The target is inhibitor of growth family, member 5a, from Euteleostomi.

Target sequence: MATAIYLEHYLDSIENLPCELQRNFTLMRELDNRAEEKKCEIDKLAEEYIKNVRNLAPDQRVEHLQKIQNGFSKCKEYSDDKVQLLAMQTYEMVSNRLAIFRKIVLLSTITEFFFFSKYNFLYFILGSKILK

Starting antibody Fv, with heavy (H:) and light (L:) chains each numbered sequentially: VH: EVQLQESGPSLVKPSQTLSLTCSVTGDGSIGTPLSWIRKFPGNKLEYMGYISDDGSTYYHPSLKSRISITRDTSKNQHYLQLSSVTTEDTATYYCANTEDFYWGEGTLVTVSA VL: DIVLTQSPATLSVTPGDSVSLSCRASQSVEYDFHWYQQKSHESPRLLIKYGVLLKSGIPSRFSGSGSGTDFTLSINSVETEDFGMYFCQQEFSELTTFGGGTKLEIK

The two are predicted to dock like this:
Amino acid sequence: MATAIYLEHYLDSIENLPCELQRNFTLMRELDNRAEEKKCEIDKLAEEYIKNVRNLAPDQRVEHLQKIQNGFSKCKEYSDDKVQLLAMQTYEMVSNRLAIFRKIVLLSTITEFFFFSKYNFLYFILGSKILK
Amino acid sequence: EVQLQESGPSLVKPSQTLSLTCSVTGDGSIGTPLSWIRKFPGNKLEYMGYISDDGSTYYHPSLKSRISITRDTSKNQHYLQLSSVTTEDTATYYCANTEDFYWGEGTLVTVSA
Amino acid sequence: DIVLTQSPATLSVTPGDSVSLSCRASQSVEYDFHWYQQKSHESPRLLIKYGVLLKSGIPSRFSGSGSGTDFTLSINSVETEDFGMYFCQQEFSELTTFGGGTKLEIK
């Protein structure tokens, strides 16, 4: 009785797990795409800077390099977000379900042990009556 | 780290132009796109518009006829002008970079006769 | 314009309670959705990025879930410093919009 209720809760939780993992991996892929787009923008800015640096005033050089540096900083932010999403949130989703599964297995084992003991006792009683 | 500070008069009369300055400092602050956002006394936030890193501006349609967002890259300052103000423009005004999630401290502007 | 509808408008709770705040978008904003906290006389503070990702430095009692149109901010065991306003924001469209806010107040 109690084991069936816990099993239903576990099955409900793992039914959603593929969808939750898919959402997290889809977000990680989106962050990858954003990082690649930013990298392409940085490459263009870097090419323009190299071509034109001799013609730029010192303050224009600083402004241009700052744009490039900001682009790299954004790429790092996307990468840090991916690491956090994978390592901290996705791992936690899976670990929580595994912890619940371990409890269900333990409860099921205990319940099956008591059922098996009860069944063997009944079989022994029935077998005793039949042999007489 | 980027820091944003709004400044300007705290009291403006109706029909006048509200003028605010956002001073931007810190590493990575040059050429930063910035937005202006205001919070009304009822705790409602309104996105007013922004200026991108190339100087292009985008304004909320409801404000387009009265708003001007400009910048001075040599001073690393951004400016908000809102013309023909009424008491309904009383709010706390923020400059912010919403893509990078940093906000200024905000400045309360009261429009009162 | 993408309309963000937050509910409830006000939550009155005792410290230690757990709460959930809802924000519904009029159309899908995919993952371009964020949660902010704003206390009296302070600027907004980012709590959750992309609807799900806890900002560095934000206490772990905060969490976010959802994508697309329906988003939830959860606070497990509210603390006294958590009272204030909570706003959702979308950046999917060219001009960002905010929800009307949920006030979290002491009962």

All structures and binding changes described here are computed predictions rather than measurements.

## Step 1

Q: Does H:Thr32Leu/L:Asp32Thr/L:Leu53Phe affect how the antibody binds the target?

A: It seems to: predicted binding weakens sharply, so the starting design remains the current lead. Originally, L:Asp32 forms a salt bridge with target Arg34, L:Leu53 rests against target Asp81, Gln84 and Leu85, and H:Thr32 has no consistent contact. The variant cannot be placed reliably on the target, and no single replacement can be blamed.

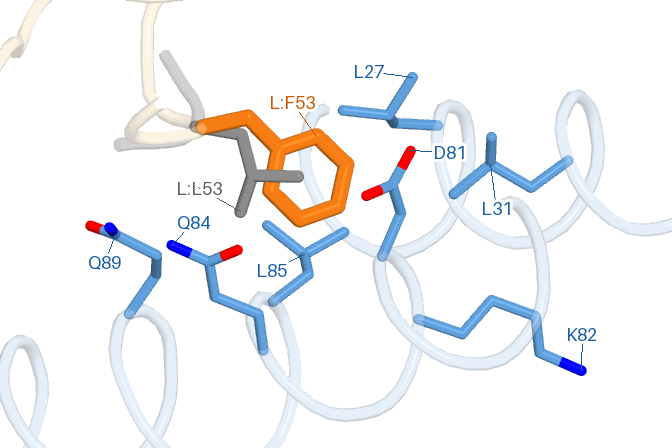
L:Leu53Phe is shown with target residues including Asp81, Gln84 and Leu85, with the old side chain gray, the new one orange and the target's residues blue. Dashes in these pictures mark polar contacts in a single prediction; only those that persist from model to model count as bonds in the text.

## Step 2

Q: Does L:Leu53Lys raise, lower or preserve binding?

A: It lowers predicted binding greatly and is dropped. No dependable bound structure emerges. Lysine might seem a good partner for target Asp81, but the leucine also touches target Gln84 and Leu85, and a charged group probably suits that partly nonpolar patch poorly.

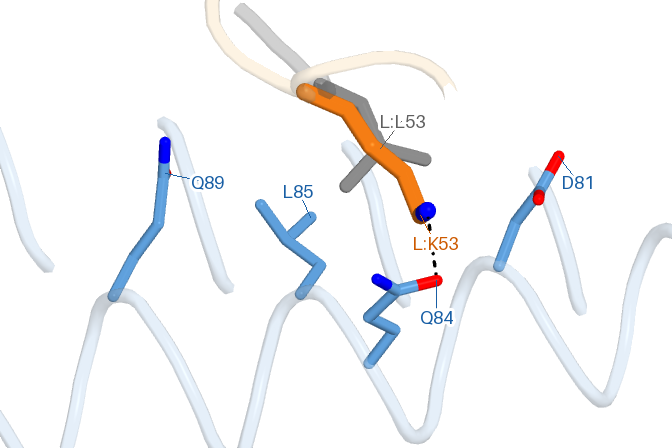
L:Leu53Lys is shown with target Asp81, Gln84, Leu85 and Gln89.

## Step 3

Q: Assuming the H:Asp100Asn variant were built, would it beat the current lead at binding?

A: Most likely yes, by the prediction, and it becomes the current lead. In CDR-H3, the aspartate forms a salt bridge with target Lys74 but lies near the negatively charged target Glu77. Neutral asparagine holds Lys74 through a hydrogen bond, so relief from repulsion plausibly outweighs the lost salt bridge.

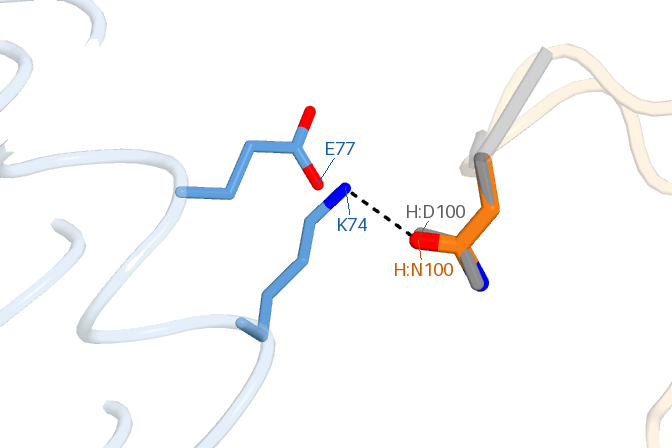
H:Asp100Asn is shown with target Lys74 and Glu77.

## Step 4

Q: Is the L:Lys49Arg variant a stronger binder than the current lead?

A: No, it is predicted to be weaker, and lysine stays. Either residue at this framework position forms salt bridges with target Glu77 and Asp81. With arginine, however, neighboring L:Tyr50 loses its hydrogen bond and packing with Asp81, perhaps crowded by the larger guanidinium group.

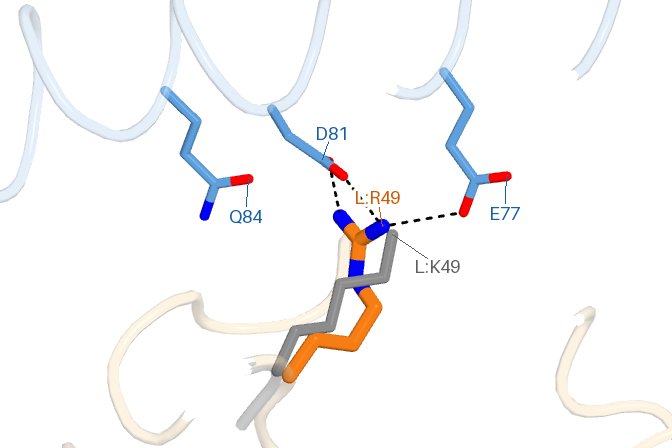
L:Lys49Arg is shown with target Glu77, Asp81 and Gln84.

## Step 5

Q: Does H:Asp53Glu affect how the antibody binds?

A: It doesn't appear to: predicted binding is about the same, and aspartate stays. This CDR-H2 aspartate lies against target Lys67, which the longer glutamate only grazes. With the charge conserved, the exact fit seems to matter little.

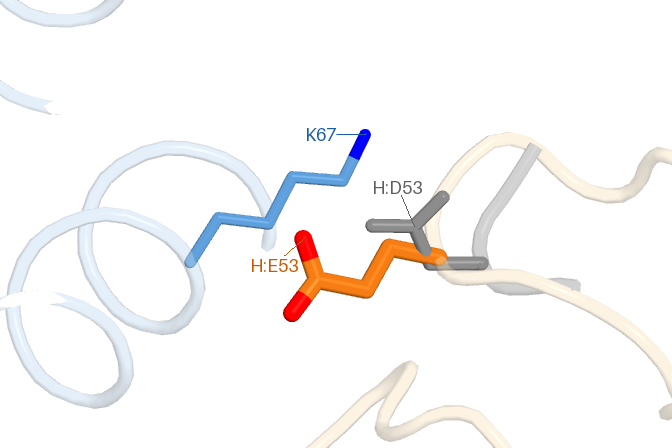
H:Asp53Glu is shown with target Lys67.

## Step 6

Q: Does H:Gly28Asn/H:Phe101Leu/L:Leu53Tyr raise, lower or preserve binding?

A: It lowers modelled binding severely and is discarded. In the current lead, H:Gly28 makes a backbone hydrogen bond with target Asn70, H:Phe101 brushes target Glu77, and L:Leu53 meets target Asp81, Gln84 and Leu85. The variant's placement is too uncertain to show which contacts fail.

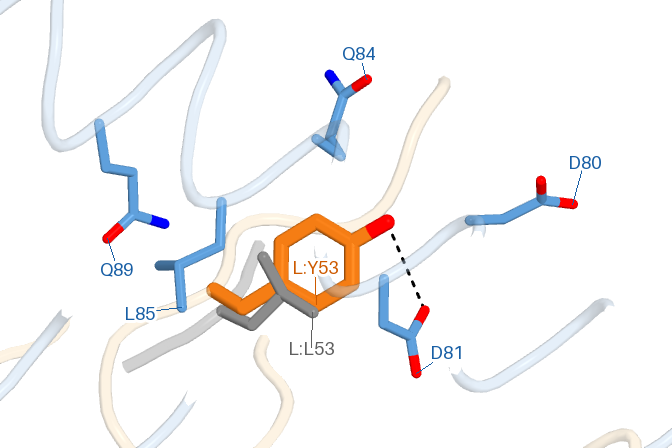
L:Leu53Tyr is shown with target Asp80, Asp81, Gln84, Leu85 and Gln89.

## Step 7

Q: If the L:Tyr31Phe variant were built, would it outbind the current lead?

A: Most likely yes: computed binding improves, and the replacement is carried forward. Both rings at this CDR-L1 position lie against target Arg23, Thr26 and Leu27, so the contacts do not explain the gain. Tyrosine's initial hydrogen bond to the Arg23 backbone is already absent by this step, and removing an unpaired hydroxyl may make the ring easier to bury.

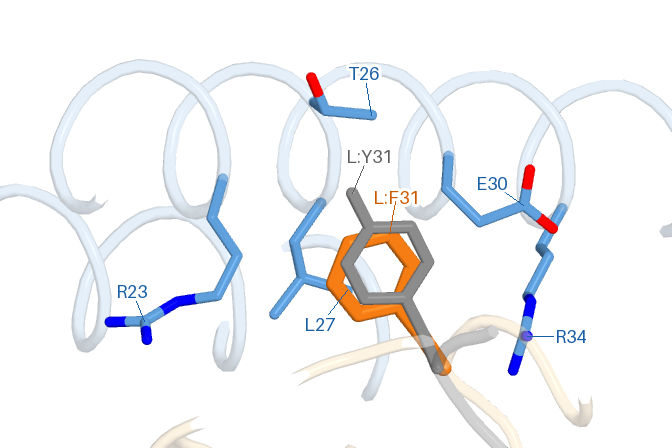
L:Tyr31Phe is shown with target Arg23, Thr26, Leu27, Glu30 and Arg34.

## Step 8

Q: Is the L:Leu53Tyr variant a stronger binder than the current lead?

A: No, it is predicted to be far weaker, and leucine stays. Tyrosine still meets target Asp81 and Leu85 but exchanges target Gln84 for Gln89. The bulky ring probably fits this CDR-L2 site poorly, which could be enough to account for step 6.

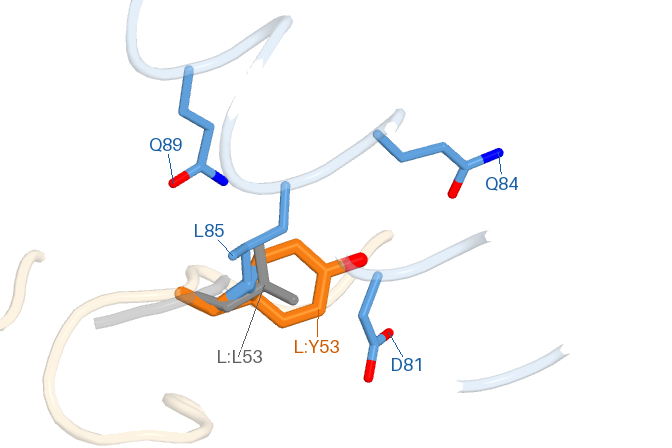
L:Leu53Tyr is shown with target Asp81, Gln84, Leu85 and Gln89.

## Step 9

Q: Does L:Leu54Pro change how well the antibody binds?

A: Apparently not: modelled binding is roughly level, and the current lead stands. This CDR-L2 leucine makes backbone hydrogen bonds with target Gln84 and Gln89. Proline, which lacks a backbone NH, keeps only the Gln84 bond but adds packing against target Met88. The loss and gain may cancel.

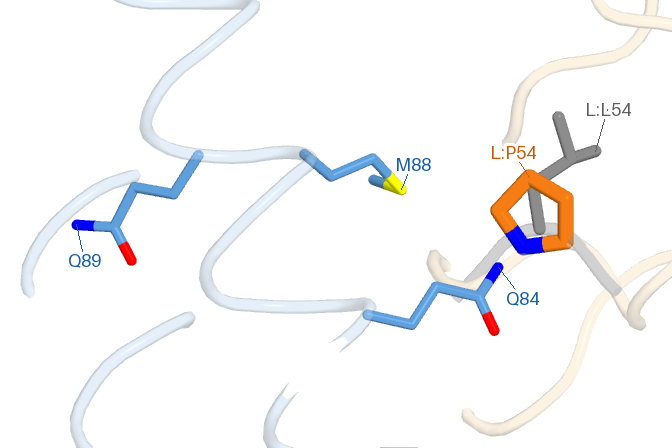
L:Leu54Pro is shown with target Gln84, Met88 and Gln89.

## Step 10

Q: Does L:Tyr50Val raise, lower or preserve binding?

A: It lowers predicted binding and is not kept. The CDR-L2 tyrosine spans target Leu27, Leu31 and Asp81, hydrogen-bonding to the last, whereas valine reaches only Leu27. L:Val52 also loses its contact with target Arg23, and L:Leu54 its backbone bond with target Gln89. The ring thus seems to help position the whole loop.

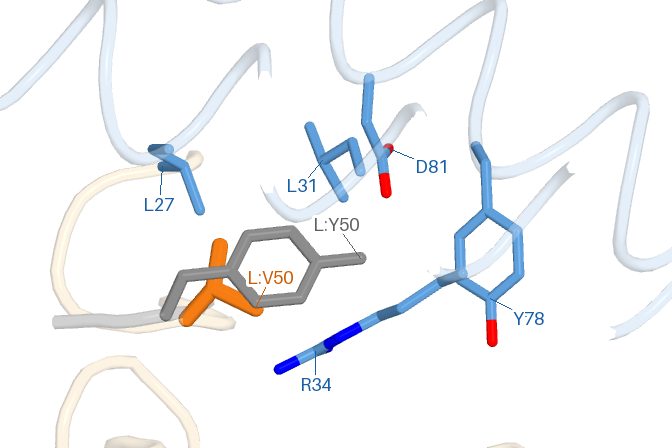
L:Tyr50Val is shown with target Leu27, Leu31, Arg34, Tyr78 and Asp81.

## Step 11

Q: Assuming the L:Glu94Lys variant were made, would it beat the current lead?

A: Probably not; they are expected to be about even, so glutamate stays. Neither residue at this CDR-L3 position touches the target consistently, which likely explains why even a charge reversal is tolerated.

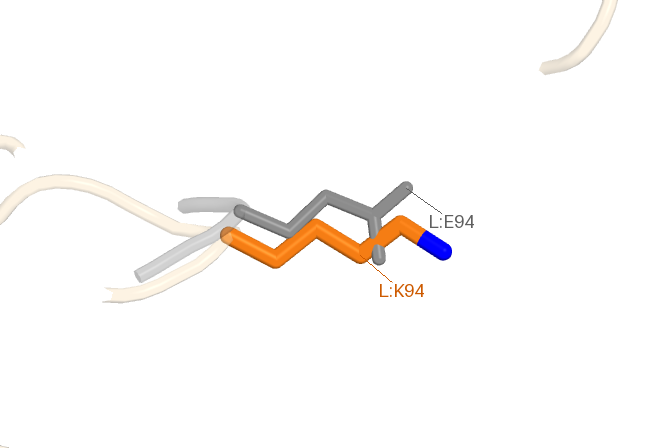
L:Glu94Lys is shown, with no target residue near enough to draw.

## Step 12

Q: Is the H:Asp53Lys/L:Lys49Tyr/L:Val52Ser variant a stronger binder than the current lead?

A: No, it is computed to be much weaker and is set aside. Beforehand, H:Asp53 touches target Lys67, L:Lys49 pairs with target Glu77 and Asp81, and L:Val52 meets target Arg23 while making a backbone hydrogen bond with target Gln89. Tyrosine cannot replace those salt bridges, but the variant yields no trustworthy complex and the cause remains unresolved.

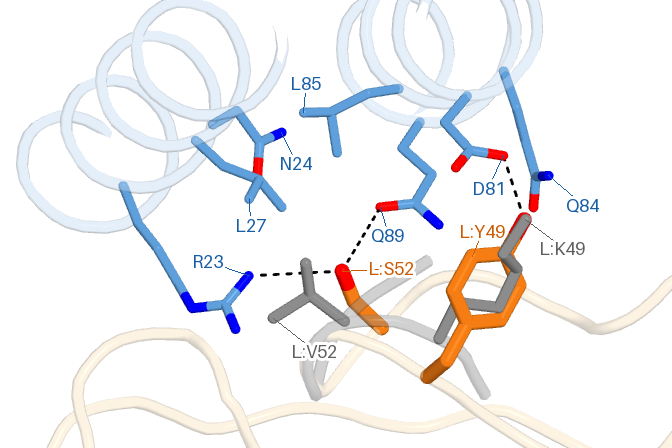
L:Val52Ser and L:Lys49Tyr are shown with target residues including Arg23, Asp81 and Gln89.

## Step 13

Q: Does H:Gly28Pro/H:Asn100Leu/L:Tyr50Arg affect binding?

A: It seems to: predicted binding weakens, and the current lead stands. H:Pro28 loses glycine's backbone bond with target Asn70 and only skims target Gln66. H:Leu100 trades the hydrogen bond to target Lys74 for packing against target Ser73, Lys74 and Glu77. L:Arg50 still touches target Leu27 and Leu31 and forms a salt bridge with target Asp81, but sits near the like-charged target Arg34.

Elsewhere, H:Ile30 leaves target Glu63 and Gln66, while H:Ser29 gains packing with target Gln69, H:Thr32 a backbone bond with target Asn70, and H:Glu99 a salt bridge with target Lys74. Repulsion and a shifted CDR-H1 may outweigh these gains, though the three replacements cannot be judged separately.

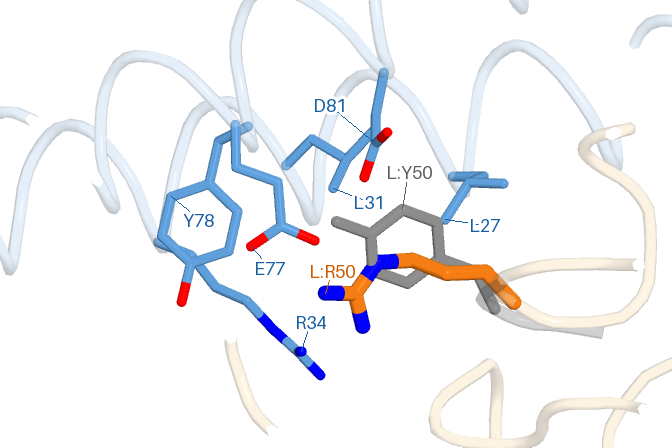
L:Tyr50Arg is shown with target residues including Leu27, Leu31, Arg34 and Asp81.

## Step 14

Q: Does H:Ser52Asp raise, lower or preserve binding?

A: It roughly preserves predicted binding and is not adopted. Neither side chain at this CDR-H2 position makes lasting contact with the target, so the added charge presumably has little to act on.

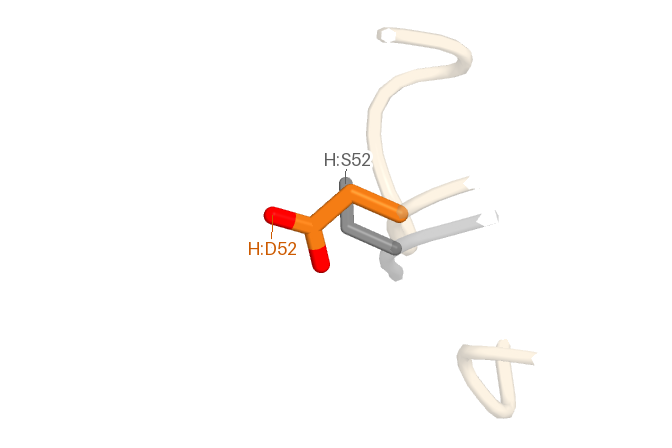
H:Ser52Asp is shown, with no target residue near enough to draw.

## Step 15

Q: If the L:Leu53Asp variant were built, would it beat the current lead?

A: Probably not; it is predicted to fall far short, and leucine stays. Aspartate keeps the contact with target Leu85 but loses packing with target Asp81 and Gln84, and puts a negative charge beside Asp81. L:Tyr50 also loses its hold on Asp81, and H:Asp53 its contact with target Lys67. Repulsion likely compounds the loss of leucine's nonpolar fit.

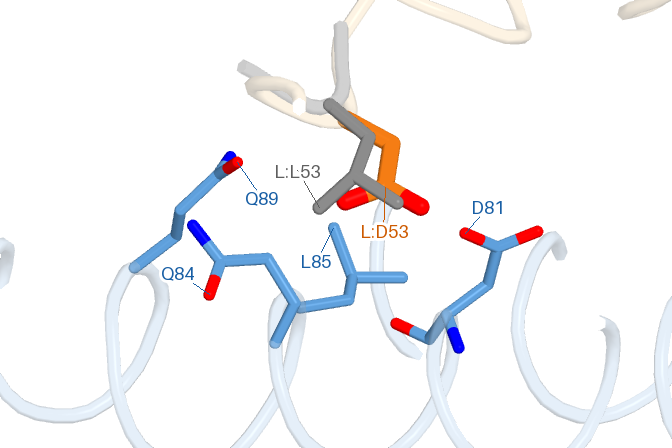
L:Leu53Asp is shown with target Asp81, Gln84, Leu85 and Gln89.

## Step 16

Q: Is the H:Ser29Leu/L:Leu54Pro/L:Thr96Gln variant a stronger binder than the current lead?

A: Yes, it is predicted to be stronger, and all three replacements are kept. H:Ser29 grazes target Gln66, whereas H:Leu29 grazes target Asn70. L:Pro54 again keeps the backbone bond with target Gln84, loses the one with target Gln89 and meets target Met88. Neither L:Thr96 nor L:Gln96 has a stable target contact.

In CDR-H1, H:Asp27 gains packing with target Gln66 and a backbone bond with target Asn70, while H:Ile30 exchanges target Glu63 for Lys67. H:Asp53 stops packing against Lys67, and L:Val52 loses its backbone bond with target Gln89. Since L:Leu54Pro alone is about neutral, the gain probably needs at least one other replacement, perhaps through a resettling of CDR-H1.

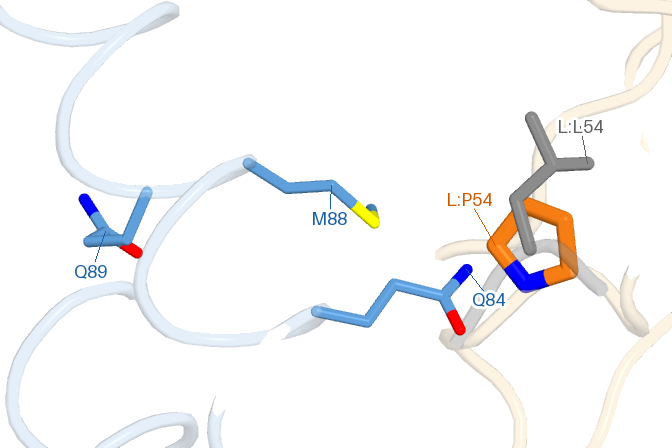
L:Leu54Pro is shown with target Gln84, Met88 and Gln89.

## What the predictions favor

The best design carries H:Ser29Leu/H:Asp100Asn/L:Tyr31Phe/L:Leu54Pro/L:Thr96Gln. It is predicted to bind far better than the starting design, with a confidently modelled interface on the target's helices.

Final sequence: VH: EVQLQESGPSLVKPSQTLSLTCSVTGDGLIGTPLSWIRKFPGNKLEYMGYISDDGSTYYHPSLKSRISITRDTSKNQHYLQLSSVTTEDTATYYCANTENFYWGEGTLVTVSA VL: DIVLTQSPATLSVTPGDSVSLSCRASQSVEFDFHWYQQKSHESPRLLIKYGVLPKSGIPSRFSGSGSGTDFTLSINSVETEDFGMYFCQQEFSELQTFGGGTKLEIK

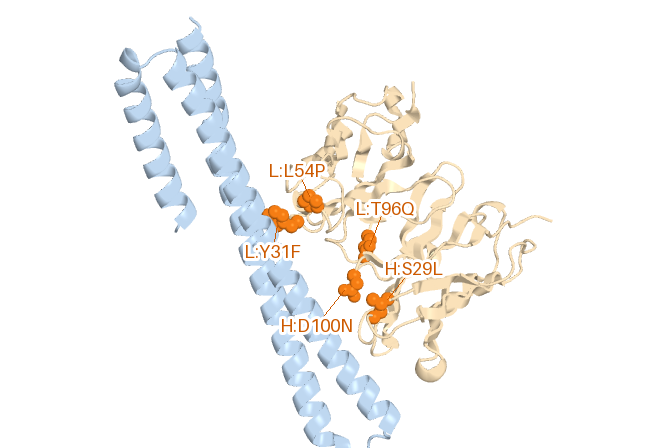
The whole final complex is shown with the target pale blue, the binder pale orange and the side chains that differ from the start as orange spheres.

The predictions favor a closely fitted light-chain cluster around target Asp81. L:Leu53 supplies a medium-sized aliphatic side chain, and lysine, tyrosine or aspartate there each causes a large predicted loss. L:Tyr50 supplies a ring for target Leu27 and Leu31 and a hydrogen bond for Asp81. L:Lys49 pairs with target Glu77 and Asp81 without disturbing that tyrosine. Nearby, the nonpolar ring of L:Phe31 is preferred against target Arg23, Thr26 and Leu27, and acidic L:Asp32 pairs with target Arg34, though it is never varied alone.

On the heavy chain, the predictions favor neutral, polar H:Asn100 near target Lys74 and Glu77. H:Asp27, H:Gly28 and H:Ile30 make backbone bonds with target Asn70, while H:Asp53 and H:Glu99 form salt bridges with target Lys67 and Lys38 respectively, although the individual worth of these contacts is untested.

The predictions argue against placing negative charge beside target Glu77 or Asp81, adding bulk or charge at L:Leu53, shrinking L:Tyr50, or treating arginine as equivalent to L:Lys49. Charge changes away from the contact surface, as at L:Glu94 and H:Ser52, are expected to gain little.